The target was a DUF2124 family protein from Methanomassiliicoccales, possibly a single domain of the full protein. The site considered here was a surface of helices bordered by loops and strands.

Target sequence: MVKAEGISGLTKLFREALVDVDDASTILFVGSEAVCPPFAQLLAYAVRDHNMRFGFCPRAEWENSRTMRWVAGAGFQISKDPFEPGEADVIVILGGLAIPKFGCPVEDVKALISQIPKHRLVLAVGFMDAFRKAGWDTSLHLDVLIDGYMSAEVL

The starting point was a 91-residue minibinder: MSEKEELEELLEKLKETFKLLAKLDDENKEYNEKYYKKFKKLAKEIEKFIKFNLDEEELYKEFKTEQEFYNFFLNLWINAVKFLLKQYEKK

Predicted structure:
Amino acid sequence: MVKAEGISGLTKLFREALVDVDDASTILFVGSEAVCPPFAQLLAYAVRDHNMRFGFCPRAEWENSRTMRWVAGAGFQISKDPFEPGEADVIVILGGLAIPKFGCPVEDVKALISQIPKHRLVLAVGFMDAFRKAGWDTSLHLDVLIDGYMSAEVL
Amino acid sequence: MSEKEELEELLEKLKETFKLLAKLDDENKEYNEKYYKKFKKLAKEIEKFIKFNLDEEELYKEFKTEQEFYNFFLNLWINAVKFLLKQYEKK
Repeated sequence: MVKAEGISGLTKLFREALVDVDDASTILFVGSEAVCPPFAQLLAYAVRDHNMRFGFCPRAEWENSRTMRWVAGAGFQISKDPFEPGEADVIVILGGLAIPKFGCPVEDVKALISQIPKHRLVLAVGFMDAFRKAGWDTSLHLDVLIDGYMSAEVL
Repeated sequence: MSEKEELEELLEKLKETFKLLAKLDDENKEYNEKYYKKFKKLAKEIEKFIKFNLDEEELYKEFKTEQEFYNFFLNLWINAVKFLLKQYEKK
């Protein structure tokens, strides 16, 4: 696990985790549709100078995966166009997924990863130690775990 | 007014403010200041329902333009309000 200092630390560590990944690679974000999309957009934005393609899969629901597209003035945005998870070279698990209110069982993520034979790297990007608190760091084979200091509270 | 109705009104305000994002122009300080005031008002309204612990100044540095900065927060807030409304759609 690598700790990020602030948002700049988070994006720096994410860029570093992808340093050996081919510039034209396909990246699939897996996260909670409630809180994760903007962070998927932030991370995709951090590597925007690469020639990568991005998708977002809500709660490991394969059939609901959508392509992320660059939009002038906004950066990468989740579109209505379907994304094929089987094309992913890199899988990025977002920490909101490990939070029971927002997420899904870890077994669903395991199943999703097992169905993507092409993948070469599994990253986790989380906040407030969410992956370790949920035991996902031992339940999943993660090549890199990045943890930041950020939270959201429903009032 | 019910919490659901408040969230529905907030969602419409967020969508309207999001549409106005395209009119931001570095050379029009007056318009940009009015937009920022709308943005900050929405930030306060959102805090009635959900609070994000995010460093706005740090996030501002991550984006090349103010438009991209506002886009991030407006998308965050729109998605959050939609999620909260979905919890009421059990009828």

All structures and binding outcomes below were computed, and none was measured.

## Design 1

L59->K/E62->I changed the binder's third helix. The starting design had no reliable position on the target, so neither old residue had known partners. The model said the pair weakened the interface. The variant also lacked a dependable pose, leaving no contacts to explain the result, and the start remained the running best.

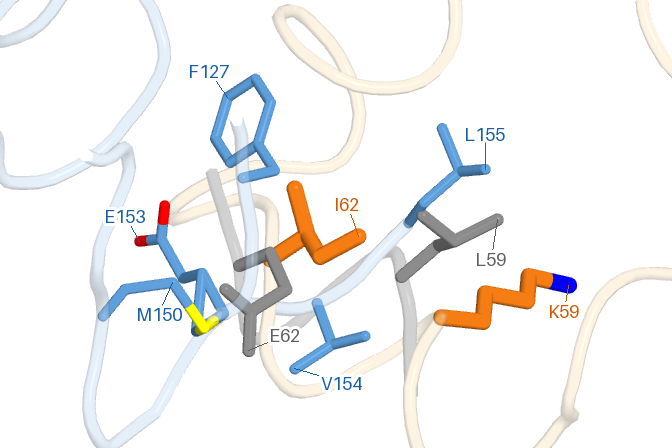
L59->K/E62->I near target M150, E153 and L155, with old side chains gray, new ones orange and target residues blue. These views use one predicted model apiece and draw its polar contacts as dashes; the description keeps to bonds found in a majority of the models.

## Design 2

K64->D reversed a charge in a binder loop, where the lysine had no assignable contacts. For this binder, the replacement was predicted to help binding. A defined pose appeared, with D64 forming a salt bridge to target R48 and a backbone hydrogen bond to target Y45. Lysine would be repelled by that arginine, so the acid probably supplied an anchor. This became the running best.

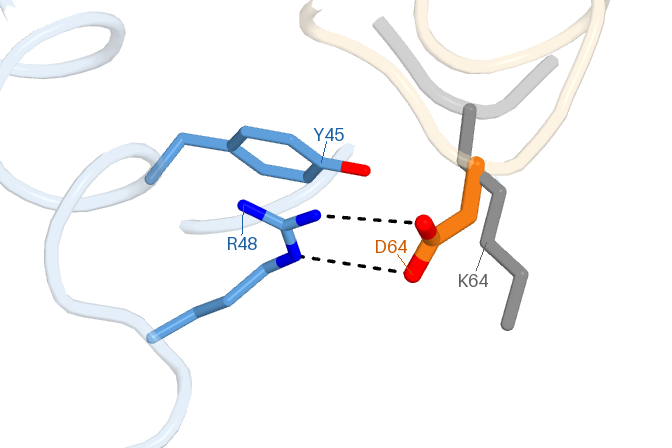
K64->D with target Y45 and R48.

## Design 3

L59->V/E68->A shortened two side chains. Binder L59 had rested against target I7, while E68, in the fourth helix, had hydrogen-bonded to target Y45 and contacted G73 and A74. When the pair was introduced, the modelled complex was tighter. V59 still met I7, and A68 lay against Y45 and A74, keeping the backbone hydrogen bond to G73. Smaller residues may have let the helices sit closer, though neither was tested alone. Both were carried forward.

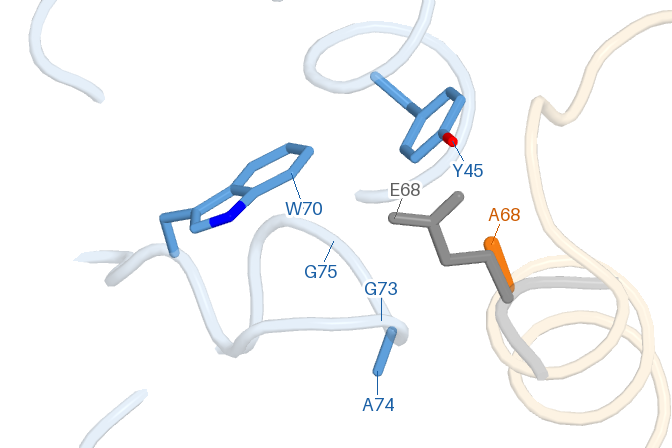
E68->A with target Y45, G73 and A74.

## Design 4

N53->K replaced a binder loop residue that had touched target S151 and shared a backbone hydrogen bond with it. The variant was predicted to bind about as tightly as the running best. K53 only grazed target M150, and neighbouring backbone bonds to target E153 and L155 disappeared, while binder F83 reached target A34. Either the changes offset one another or that strand-like pairing contributed little. The replacement was not kept.

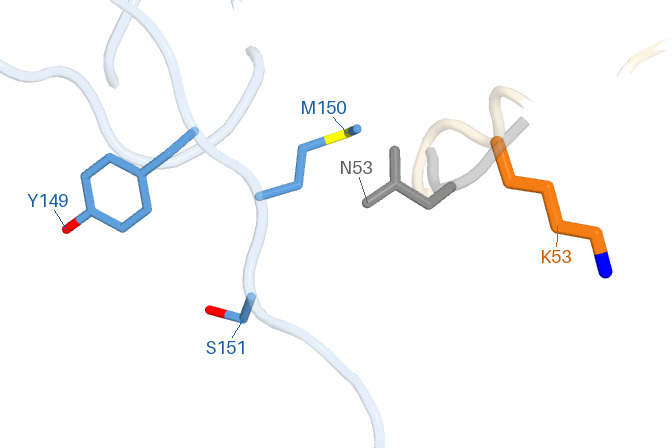
N53->K with target Y149, M150 and S151.

## Design 5

Q67->K/N79->Y altered the fourth helix, where Q67 had leaned on target G73 and N79 had only brushed target E33, A34 and P38. With the pair, predicted binding improved. K67 kept the G73 contact, and Y79 settled against target P37 and P38. Aromatic rings stack well on proline, making tyrosine the likelier contributor, although its effect was not isolated. Both joined the running best.

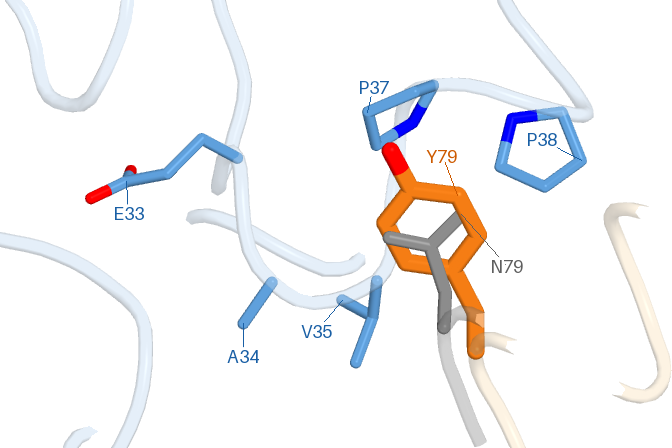
N79->Y with target E33, A34, P37 and P38.

## Design 6

F52->V/N53->K/N71->H changed the loop after the second helix and one position in the fourth. Binder F52 had contacted target A152, N53 had paired with target S151, and N71 had touched target A74 and hydrogen-bonded to Q77. Together, the replacements improved computed binding.

V52 met target M150, K53 made only light contacts, and H71 stayed on A74. The backbone bond from binder F49 to target L155 was lost, but binder D55 now lay against target G6 and I7, hydrogen-bonding to the I7 backbone. Since N53->K alone had been neutral, the gain probably needed one or both of the other changes, perhaps to reposition the loop. All three were kept.

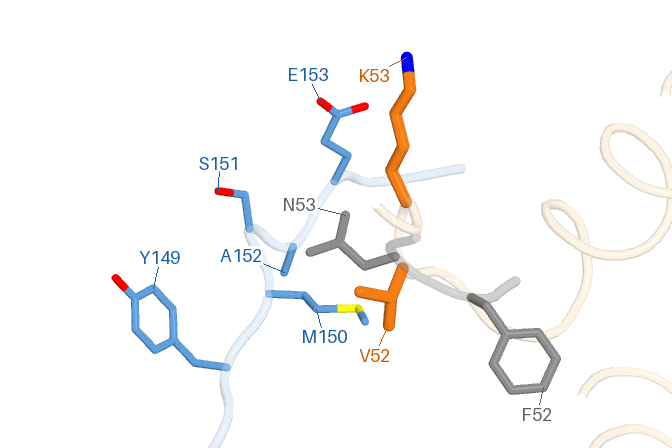
F52->V and N53->K with target M150, S151, A152 and E153.

## Design 7

D55->L/T65->F made two binder loop positions hydrophobic. D55 had hydrogen-bonded to the backbone of target I7 and S8 and to the S8 side chain, whereas T65 had skimmed target Y45. The model said the pair greatly weakened the interface, and it could no longer place the binder reliably. Aspartate suits the exposed backbone NH groups at the start of a helix, and leucine cannot accept their hydrogen bonds. That was a plausible cause, though the bulk of F65 may also have mattered. Both were discarded.

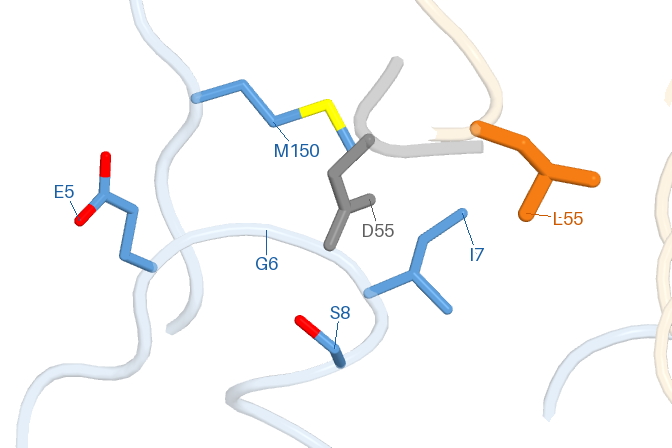
D55->L superposed on the earlier pose, with target G6, I7 and S8.

## Design 8

K48->Y/K53->R/E58->S changed binder residues at the rim. K48 had lightly touched target L155, K53 target M150, S151 and E153, and E58 target S8. For this binder, the set was predicted to hinder binding severely. None of the new residues held a lasting contact, and binder V52 and L54 left target M150 while D55 left G6. The loop appeared to have shifted, but the faint original contacts did not explain why. The running best stood.

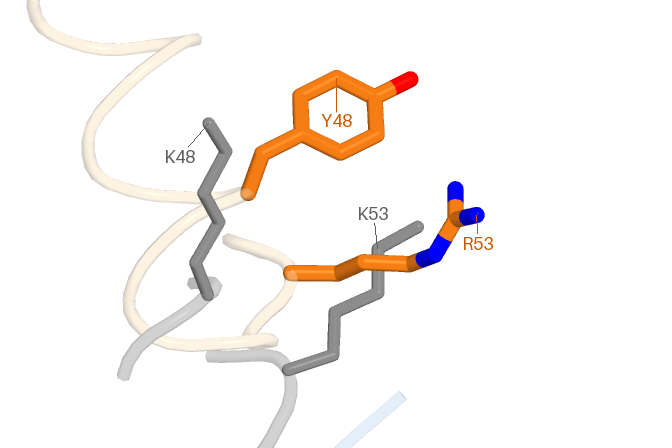
K48->Y and K53->R, with no target residue near enough to draw.

## Design 9

D55->S/K67->L replaced the aspartate bonded to target I7 and S8 and the lysine lying on target G73. When these were introduced, the modelled complex was much weaker. L67 preserved the G73 contact, but S55 found no stable partner, and binder N75 lost its hydrogen bond to target Q41. Serine, though polar, lacks aspartate's charge and reach. Alongside design 7, this suggested a need for the carboxylate, although both tests included a second change. Neither replacement was kept.

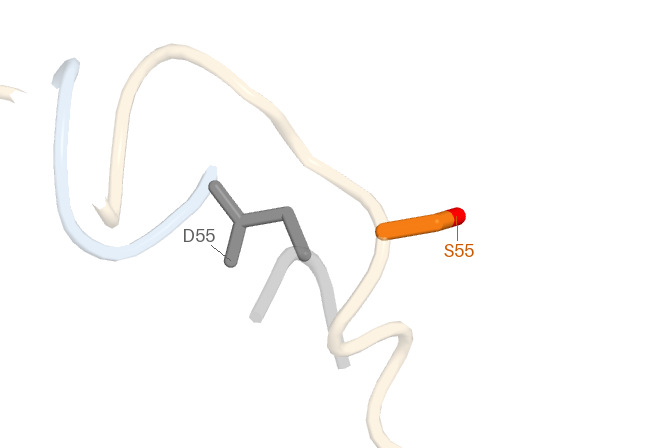
D55->S, with no target residue near enough to draw.

## Design 10

F72->W/L76->F enlarged two hydrophobic residues on the fourth helix. F72 had sat among target I7, P38 and L42, and L76 against target P38 and F39. The variant was predicted to bind more tightly than the running best. Both new rings retained those partners, W72 added a hydrogen bond to the P38 backbone, and binder E62 gained contact with target T11. The larger rings probably filled the nonpolar patch better, with the indole NH suited to a backbone carbonyl. The pair was carried forward.

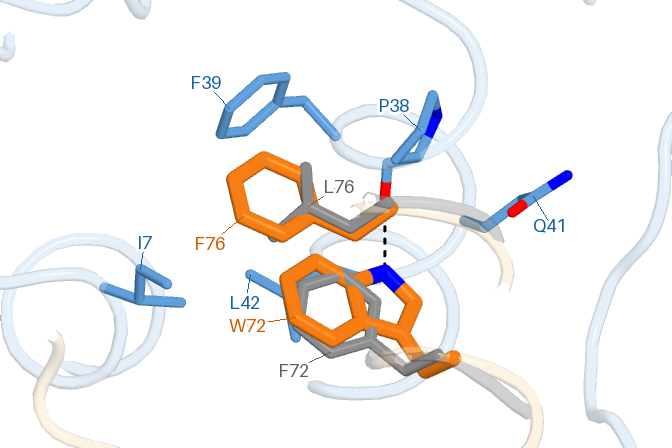
F72->W/L76->F with target I7, P38, F39 and L42.

## Design 11

E58->F/E62->Q removed two acids from the third helix. E58 had grazed target S8, while E62 had hydrogen-bonded to target T11, formed a salt bridge with R15 and made a backbone hydrogen bond to R48. With the pair, predicted binding weakened sharply. F58 rested on S8, but Q62 kept only the R48 bond. Binder A68 also lost its backbone bond to target G73, and W72 its packing against P38. Losing the charge beside R15 was a likely factor, though F58 could have contributed. The pair was dropped.

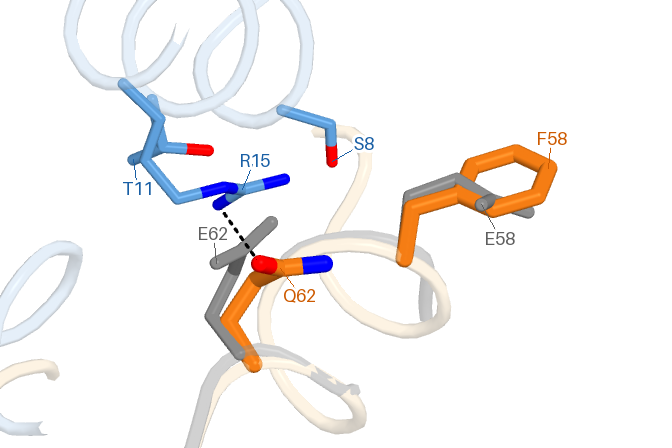
E58->F/E62->Q with target S8, T11 and R15.

## Design 12

K51->G/E58->D/K90->E touched three binder regions. Loop residue K51 had brushed target E153 and L155, E58 had brushed target S8, and K90, near the end of the fourth helix, had lain against target K101. Computed binding worsened greatly. E90 gained a salt bridge to K101 and D58 still grazed S8, but G51 had no persistent partner, and the A68 bond to G73 and W72 packing on P38 were again lost. Glycine may have loosened the loop, or aspartate the helix, but the contacts did not settle the cause. None was kept.

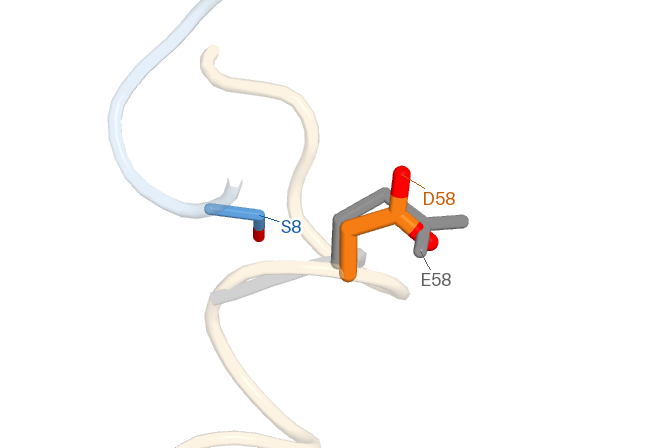
E58->D with target S8.

## Design 13

K51->W/W72->L replaced the binder lysine lightly touching target E153 and L155, and the tryptophan seated among target I7, P38 and L42. The model said the pair badly weakened the interface, and no trustworthy pose remained. Leucine offers neither a broad ring nor a side-chain hydrogen bond, so it probably underfilled the patch. Position 51 had also changed in design 12, however, so its role remained open. The running best was unchanged.

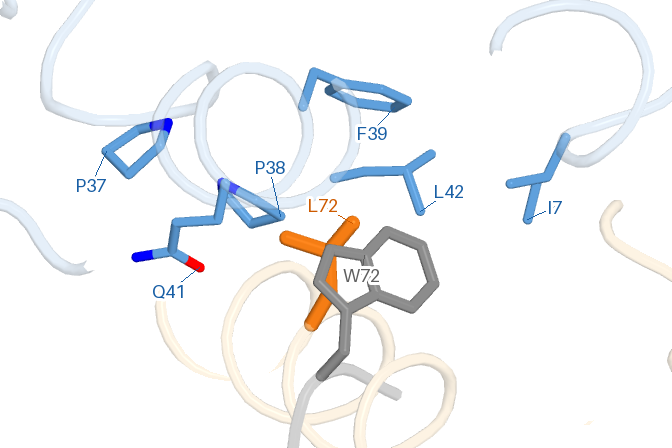
W72->L superposed on the earlier pose, with target I7, P38 and L42.

## Design 14

F76->Y added a hydroxyl to the binder ring lying against target P38 and F39. For this binder, it was predicted to hinder binding. Y76 kept both partners and also reached target I7, but gained no hydrogen bond to the target. Placing an unpaired polar group in nonpolar surroundings probably cost more than the added contact returned. Phenylalanine was retained.

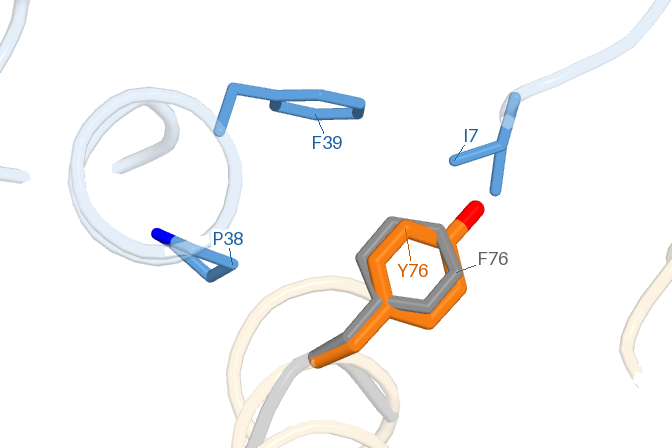
F76->Y with target I7, P38 and F39.

## Design 15

L54->K/F63->Y made two binder loop residues more polar. L54 had nestled against target M150, and F63 against target L42 and Y45. When the pair was introduced, the modelled complex was far weaker, with no dependable pose. A charge beside methionine or a hydroxyl beside leucine could each have disrupted hydrophobic packing, and their effects could not be separated. Both were discarded.

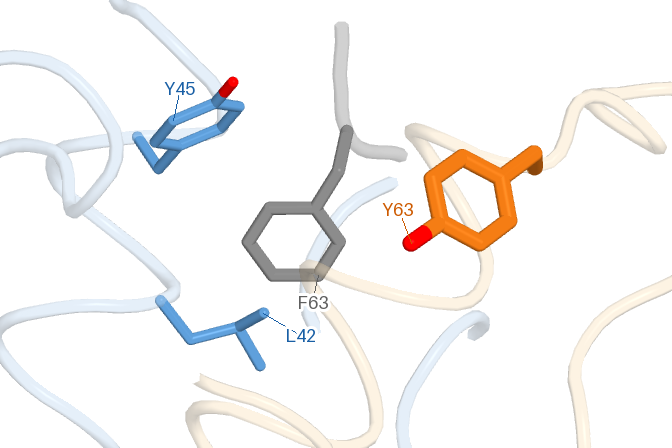
F63->Y superposed on the earlier pose, with target L42 and Y45.

## What the target wants

The best overall was design 10, which had a confidently modelled interface and far better predicted binding than the start. It carried F52->V/N53->K/L59->V/K64->D/Q67->K/E68->A/N71->H/F72->W/L76->F/N79->Y.

Final sequence: MSEKEELEELLEKLKETFKLLAKLDDENKEYNEKYYKKFKKLAKEIEKFIKVKLDEEEVYKEFDTEKAFYHWFLNFWIYAVKFLLKQYEKK

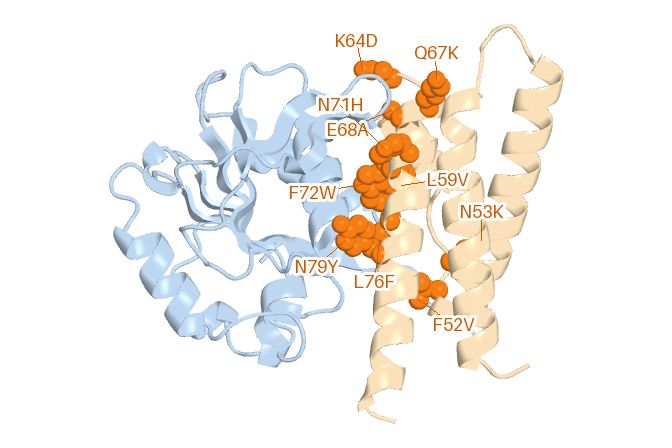
The final complex, with the target pale blue, the binder pale orange and side chains differing from the start as orange spheres.

The predictions favored an aromatic face on the binder's fourth helix: W72 among target I7, P38 and L42, F76 on P38 and F39, and Y79 on A34, P37 and P38. Binder F83 extended this face to target V35 and F102. Nonpolar binder residues completed the packing, with L54 on target M150, V59 on I7, F63 on L42 and Y45, and a small A68 against Y45.

Around that core, the predictions favored acids: binder D55 at the helix start formed by target I7 and S8, E62 beside target T11 and R15, and D64 beside target R48.

They disfavored lysine at binder position 64 and tyrosine at 76, each compared in isolation. Evidence from combined replacements also argued against removing the acids at 55 or 62, shrinking W72 to leucine, or making 54 and 63 more polar. Even the lightly engaged positions 51 and 58 called for caution, since every variant changing them was predicted to bind far less well.